# Designing a nanobody against a STAS domain-containing protein

The target is a STAS domain-containing protein: MPVPILKQGPILIATVQSALTDSDTERLRHDLMERVSRFRAQGIVVDVTAIDVMDSFAARSLQTIAHMTRLRGATTVIVGLQPEVAFSMVQLGLTFDDMKTALDLEEGVALLNKQLGLRKSTIGPDGGG

The starting nanobody, numbered sequentially along its chain, is: ELQLVESGGGLVQAGGSLTVSCAASGRPGDARVWGWSRQAPGKERELVAGISKRRGPFYADTVKGRFTISRDNAKNTLYLQMNSLKPEDTAMYYCAALERTESYNLTPYWGQGTQVTVSG

Predicted complex (target, then binder):
């Protein structure tokens, strides 16, 4: 089942609703990269709130996505990362150098808006903060 | 800079007990997760136990009921009490912490490890 990706101004939001198979992960990577380029996205939120477990392929694929999209000018924020999952990703040898973390979608979007200086494409007319 | 130093490893008979410690220096403990991993020869590193700030302790199934994780915030030290030790618990035990930096990145910090060997 493909991961839904929504566009909200210059931000793409991918919601991972179940454990990713290898093919789901490859499709997510391709879809995000295509949409970053097509829409000139400046931010990506990957919401993993529903994920209890993450295998090494999925974890490394997220790292790769964050790195490749950063090279195209997009900042990636992972939201909803459970403590046990985060700790397991570290044991798989992941670094988080190319991605940021936030508690939930609201915090993740706010972080991107603030960091990117988005003035006119946000919900608030003044950028809110 | 956060630094983690493990101690308390050693040789113990099967069925015995041992406590390993992890002292943190460089800043007071505000790690999002602070915990223990282990690696036996020829095997992948695996989670043993951790404490998250929000959700408290969690354990690998293989150690539940036998191991207890705790922290002493005044001493900035993490403990792992290991009871009913088995030969398969033999491993290098690593302390690790995950902190979120001011730029919102998660940064892992690792200790150098302390060896636990269970004979019998």

Every structure and every effect on binding described here comes from computation, not experiment.

## Step 1

In the binder, Val33 rests against target Pro83 and Phe87, Gly35 grazes Phe87, Ser52 meets Pro83, and Pro108 lies on Val90. What happens with V33Y, G35A, S52K and P108N together?

Result: The mutations are predicted to weaken binding greatly, so the starting design remains the parent sequence. No reliable binding pose emerges. Larger side chains may crowd target Pro83 and Phe87, but no single mutation can be blamed.

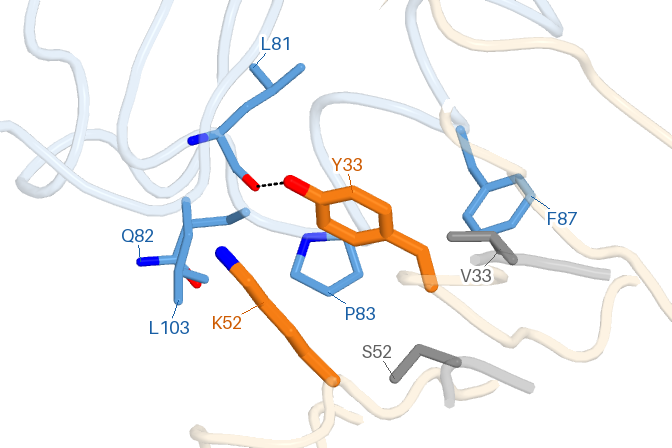
V33Y and S52K near target Pro83 and Phe87, with old side chains in gray, new ones in orange and target residues in blue. These views use one predicted model apiece and draw its polar contacts as dashes; the text counts only contacts that most of the models share.

## Step 2

In the binder's CDR2 loop, Arg54 brushes target Leu103 and Arg55 leans on Pro83. In CDR3, Leu98 contacts target Ala86, Phe87 and Val90, while Leu106 contacts Phe96 and Thr101. How do R54K, R55N, L98F and L106E fare?

Result: This variant comes out far behind in the prediction and cannot be placed with confidence. Both leucines face largely nonpolar surfaces, where extra bulk or a charge could be costly.

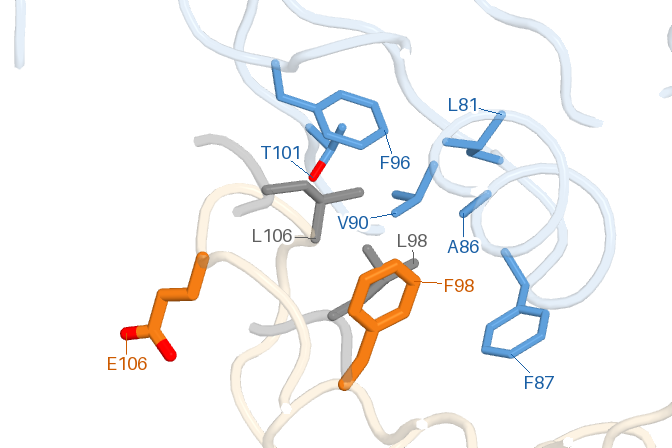
L98F and L106E beside target Ala86, Phe87, Val90, Phe96 and Thr101.

## Step 3

What if the only mutation is L106K, replacing the binder leucine that sits against target Phe96 and Thr101?

Result: It is predicted to impair binding severely, leaving no dependable pose. Here the effect belongs to one position. Lysine has a long hydrocarbon stem but a charged tip that prefers water, so the site probably needs a nonpolar side chain. That may also bear on the glutamate in step 2.

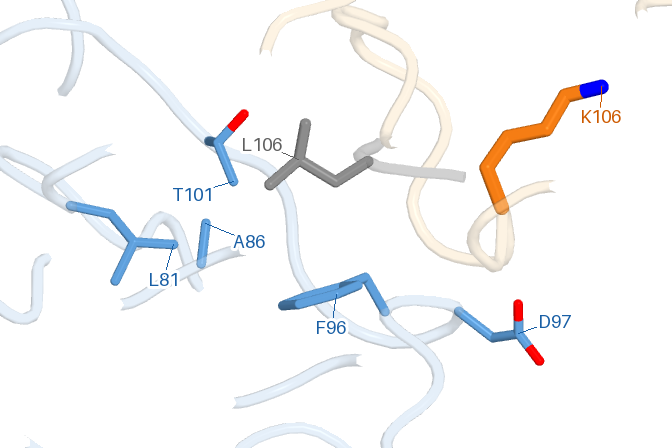
L106K laid onto the parent sequence's pose, near target Leu81, Phe96 and Thr101.

## Step 4

Binder Tyr104 lies against target Lys100 and Leu111, and its backbone hydrogen-bonds to Thr101. Suppose Y104A joins G35S, S52F and L106Y, at positions facing target Phe87, Pro83 and Phe96, respectively. What would you expect?

Result: Predicted binding weakens sharply, and the new contacts are uncertain. The added aromatic rings may not fit where serine and leucine do, although the combination hides each mutation's share.

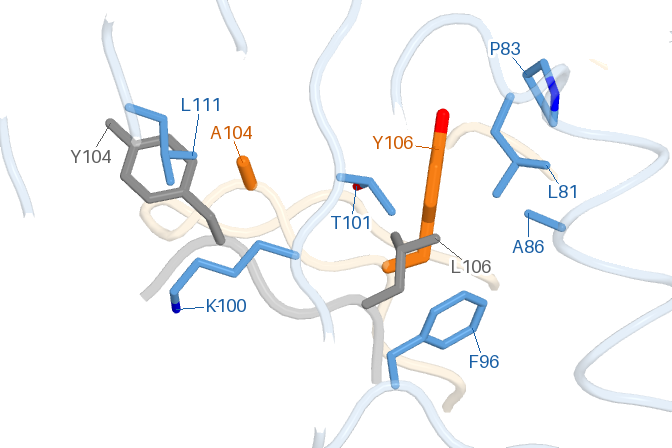
L106Y and Y104A with target Phe96, Lys100, Thr101 and Leu111.

## Step 5

Binder Arg100 forms a salt bridge with target Glu107 and a hydrogen bond to the Thr101 backbone. Binder Asn105 hydrogen-bonds to target Lys100 and the backbone of Phe96, Asp97 and Met99, while binder Gly35 and Ala96 border target Phe87. What follows from G35M, A96V, R100H and N105W?

Result: The set is predicted to impair binding greatly, with no trustworthy pose. Histidine, shorter than arginine and mostly neutral, is unlikely to keep the salt bridge, and the other mutations all add bulk. Either could contribute.

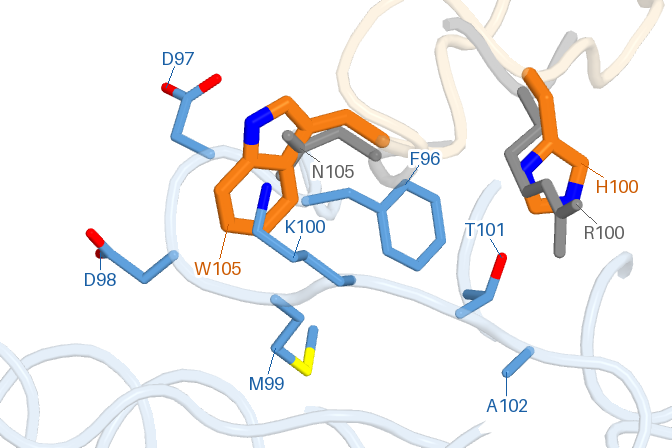
N105W and R100H along the target stretch from Phe96 to Ala102.

## Step 6

Binder Arg55 rests on target Pro83. Does R55Y, trading a positive charge for an aromatic ring, make a difference?

Result: Predicted binding is essentially unchanged, and the parent sequence keeps arginine. Tyrosine touches the same proline, which suggests that this contact does not depend on charge.

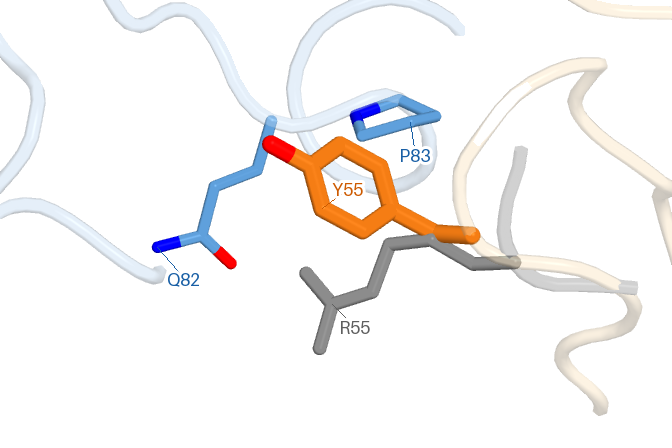
R55Y next to target Gln82 and Pro83.

## Step 7

Binder Ser103 hydrogen-bonds through its backbone to target Lys100, and its neighbors Tyr104 and Asn105 bond to the target between Phe96 and Thr101. Binder Leu98 sits on the target helix bearing Phe87. Where do L98F, S103D, Y104P and N105G lead?

Result: The variant falls far behind in the prediction, without a convincing pose. Proline lacks a backbone amide hydrogen and glycine adds flexibility, so CDR3 may lose its alignment with the target. Phenylalanine might also crowd the helix.

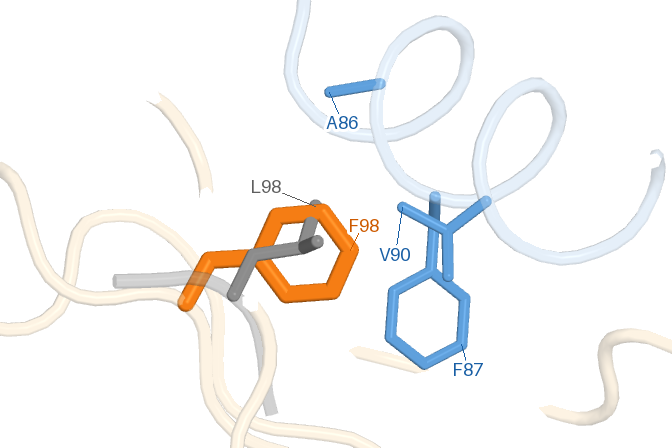
L98F facing target Ala86, Phe87 and Val90.

## Step 8

Binder Leu98 contacts target Ala86, Phe87 and Val90. What does L98I do, keeping the size but moving the branch point?

Result: The two come out about level in the prediction, and the parent sequence stands. Isoleucine reaches the same residues, so this patch seems to accept either shape. Elsewhere, binder Asn105 loses its hydrogen bond to the target Met99 backbone, at no evident net cost.

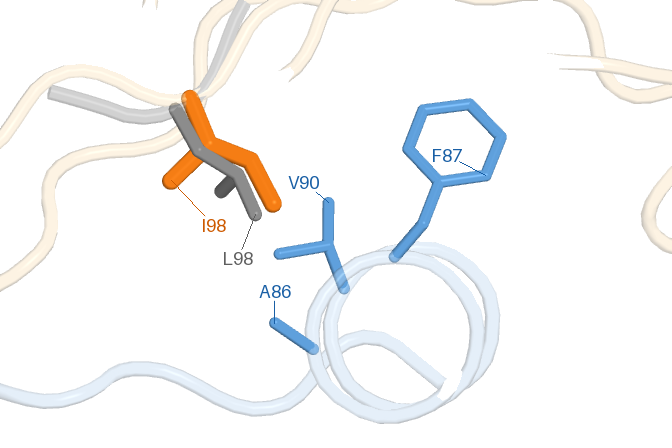
L98I against target Ala86, Phe87 and Val90.

## Step 9

Binder Phe58 lies against target Glu84 and Phe87. Binder Leu98 and Pro108 share target Val90, and Asn105 bonds to the target backbone around Asp97. How does the interface respond to F58L, L98D, N105L and P108M?

Result: Binding is predicted to weaken drastically, and the pose is unresolved. Aspartate is a plausible cause because it brings a charge to a hydrophobic helix face, but this step does not isolate it.

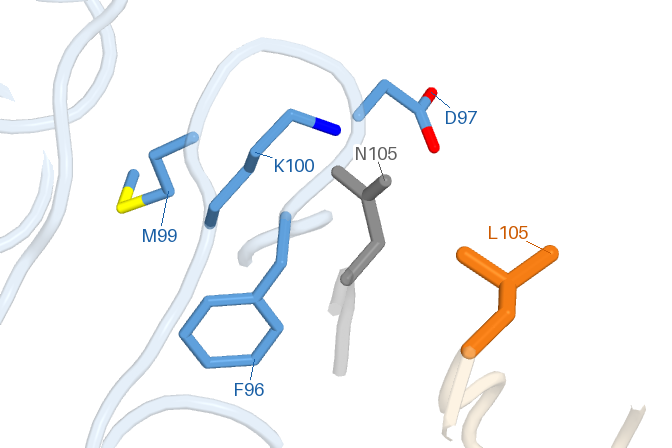
N105L laid onto the parent sequence's pose, beside target Phe96, Asp97, Met99 and Lys100.

## Step 10

Recall that binder Arg55 touches target Pro83 and Leu98 covers the helix, while Ser103 and Asn105 hydrogen-bond at and around target Lys100. What about R55G, L98I, S103D and N105T?

Result: Together they are predicted to strengthen binding, and all four enter the parent sequence. Asp103 keeps the backbone hydrogen bond to target Lys100 and adds a salt bridge to it. Ile98 preserves the helix contacts, Gly55 makes no lasting contact, and Thr105 only skims target Phe96, Met99 and Lys100.

The new charge pair is the likeliest explanation, especially as L98I alone changes little, but it is not tested separately. Notice that the hydrogen bonds of Asn105 are dispensable in this combination.

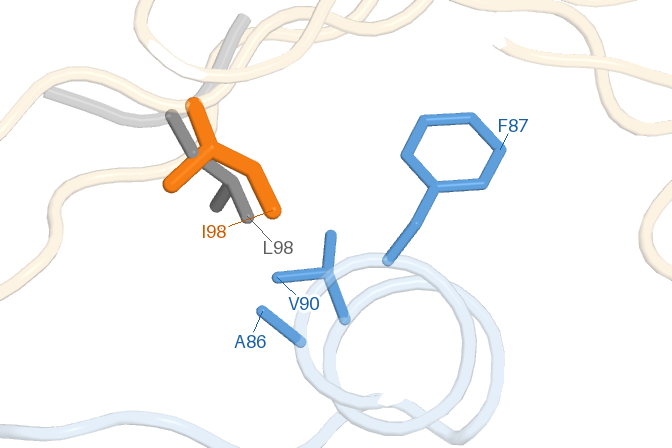
L98I with target Ala86, Phe87 and Val90.

## Step 11

Binder Arg54 grazes target Leu103, and Ile98 sits on the helix. Binder Arg100 and Tyr104 both hydrogen-bond to target Thr101, with the arginine also pairing with Glu107. What comes of R54T, I98V, R100L and Y104P?

Result: The combination is predicted to impair binding and is not kept. Thr54 and Pro104 have no stable target contact, Val98 no longer reaches target Ala86, and Leu100 loses the salt bridge and merely brushes Thr101. Binder Asp103 also loses its backbone bond to target Lys100. The loss of polar contacts along CDR3 probably explains much of the decline.

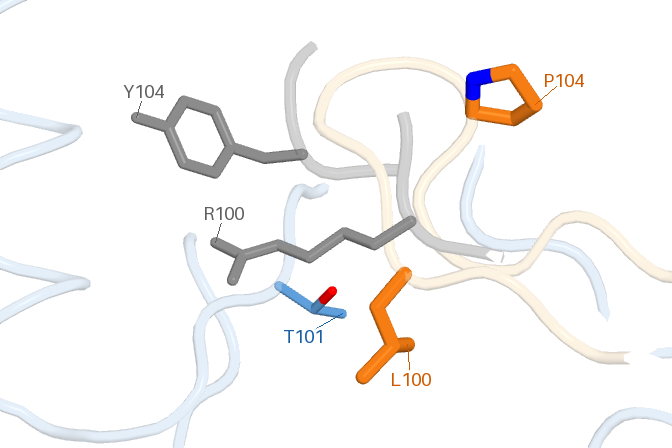
Y104P and R100L near target Thr101, with the old binder laid onto the new pose.

## Step 12

In CDR1, binder Arg32 hydrogen-bonds to the backbone of target Leu81. What is the effect of R32F?

Result: This mutation is predicted to improve binding and joins the parent sequence. Phe32 gives up the hydrogen bond and settles against target Pro83 and Ala86. Covering these nonpolar side chains is probably worth more than a polar bond for which water competes.

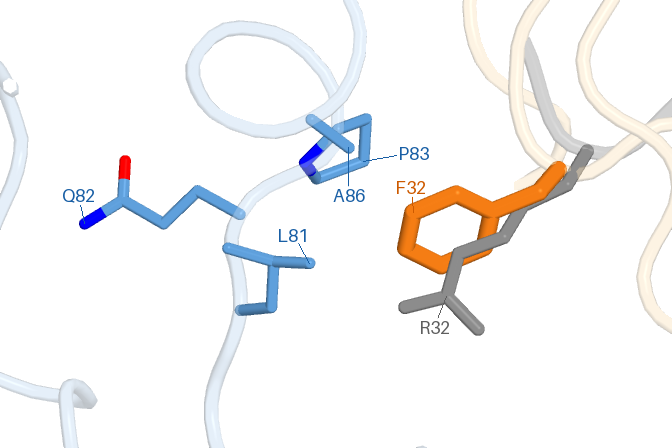
R32F beside target Leu81, Gln82, Pro83 and Ala86.

## Step 13

Binder Tyr104 contacts target Lys100 and Leu111 and bonds through its backbone to Thr101. How does Y104N compare?

Result: The prediction barely moves, and tyrosine stays. Asn104 retains the backbone bonds and the Leu111 contact but no longer rests on Lys100, while binder Phe58 loses touch with target Pro83. The backbone seems to matter more here than the ring, consistent with the lost contacts of Pro104 in step 11.

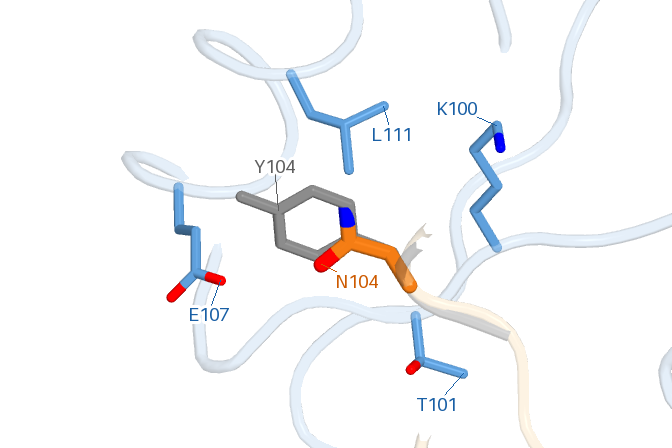
Y104N among target Lys100, Thr101, Glu107 and Leu111.

## Step 14

In the current parent sequence, Arg100 engages the target through its salt bridge with Glu107. What does R100Y bring?

Result: Tyrosine comes out far behind in the prediction, so arginine remains. The salt bridge disappears, and Tyr100 makes only glancing contact with target Thr101. This single mutation points to the value of the charge pair, and fits the setbacks of the combinations containing R100H and R100L.

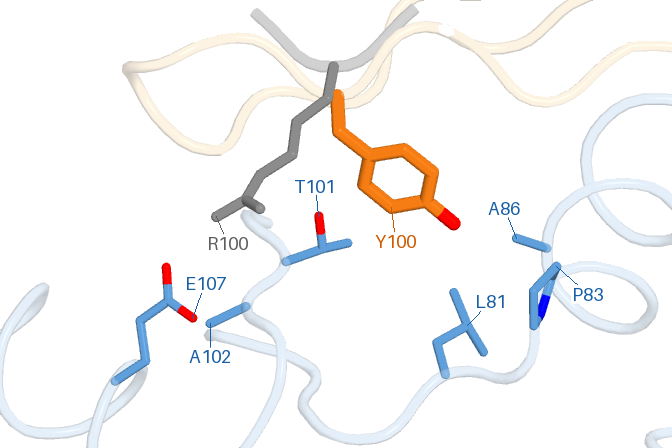
R100Y near target Thr101, Ala102 and Glu107.

## Step 15

Binder Arg54 lightly touches target Leu103. What happens when R54D reverses its charge?

Result: Binding is predicted to stay about the same, and the mutation is not carried forward. Asp54 has no persistent target contact, so the position probably lies too near the rim for its charge to matter.

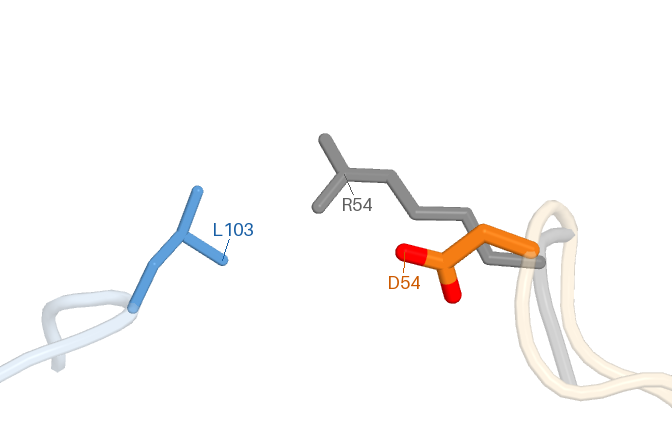
R54D near target Leu103.

## What does this target want from a binder?

The best design is the one from step 12, carrying R32F, R55G, L98I, S103D and N105T. It comes out far ahead of the start in the prediction, with a confidently modelled interface.

Its sequence is: ELQLVESGGGLVQAGGSLTVSCAASGRPGDAFVWGWSRQAPGKERELVAGISKRGGPFYADTVKGRFTISRDNAKNTLYLQMNSLKPEDTAMYYCAAIERTEDYTLTPYWGQGTQVTVSG

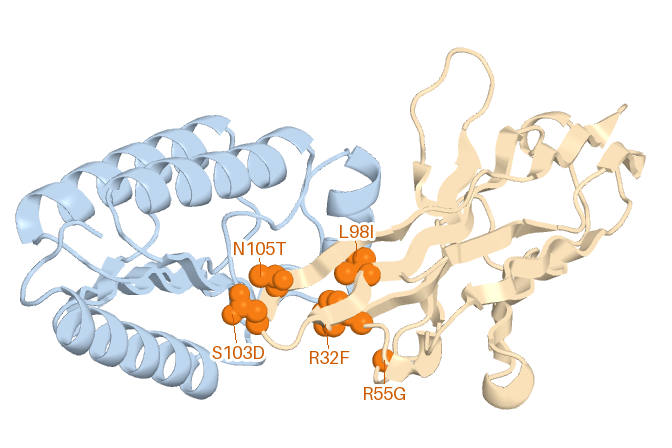
The whole final complex, with the target in pale blue, the binder in pale orange and side chains that differ from the start as orange spheres.

The predictions favor a largely nonpolar cover for the target helix bearing Pro83, Ala86, Phe87 and Val90. Binder Phe32, Val33, Leu47, Phe58, Ala96, Ile98, Pro108 and Trp110 provide it, with Ser52 against target Pro83 and Ser37 hydrogen-bonded to Gln91. Single mutations support phenylalanine over arginine at binder position 32, and either leucine or isoleucine at 98. The roles of the others rest mainly on modelled contacts.

Beside the helix, the predictions favor a binder with arginine at 100 for target Glu107, an aliphatic side chain such as leucine at 106 for target Phe96, and a backbone at 104 that can pair with target Thr101. An acidic residue at binder position 103, facing target Lys100, probably helps. Binder positions 54 and 55 appear tolerant, and 105 can take threonine.

The clearest things to avoid, according to the predictions, are a charge at binder position 106 and the loss of the salt bridge from 100. Evidence from combined mutations also argues, less firmly, against proline at 104, a charge or an aromatic ring at 98, and added bulk at 33, 35 and 52.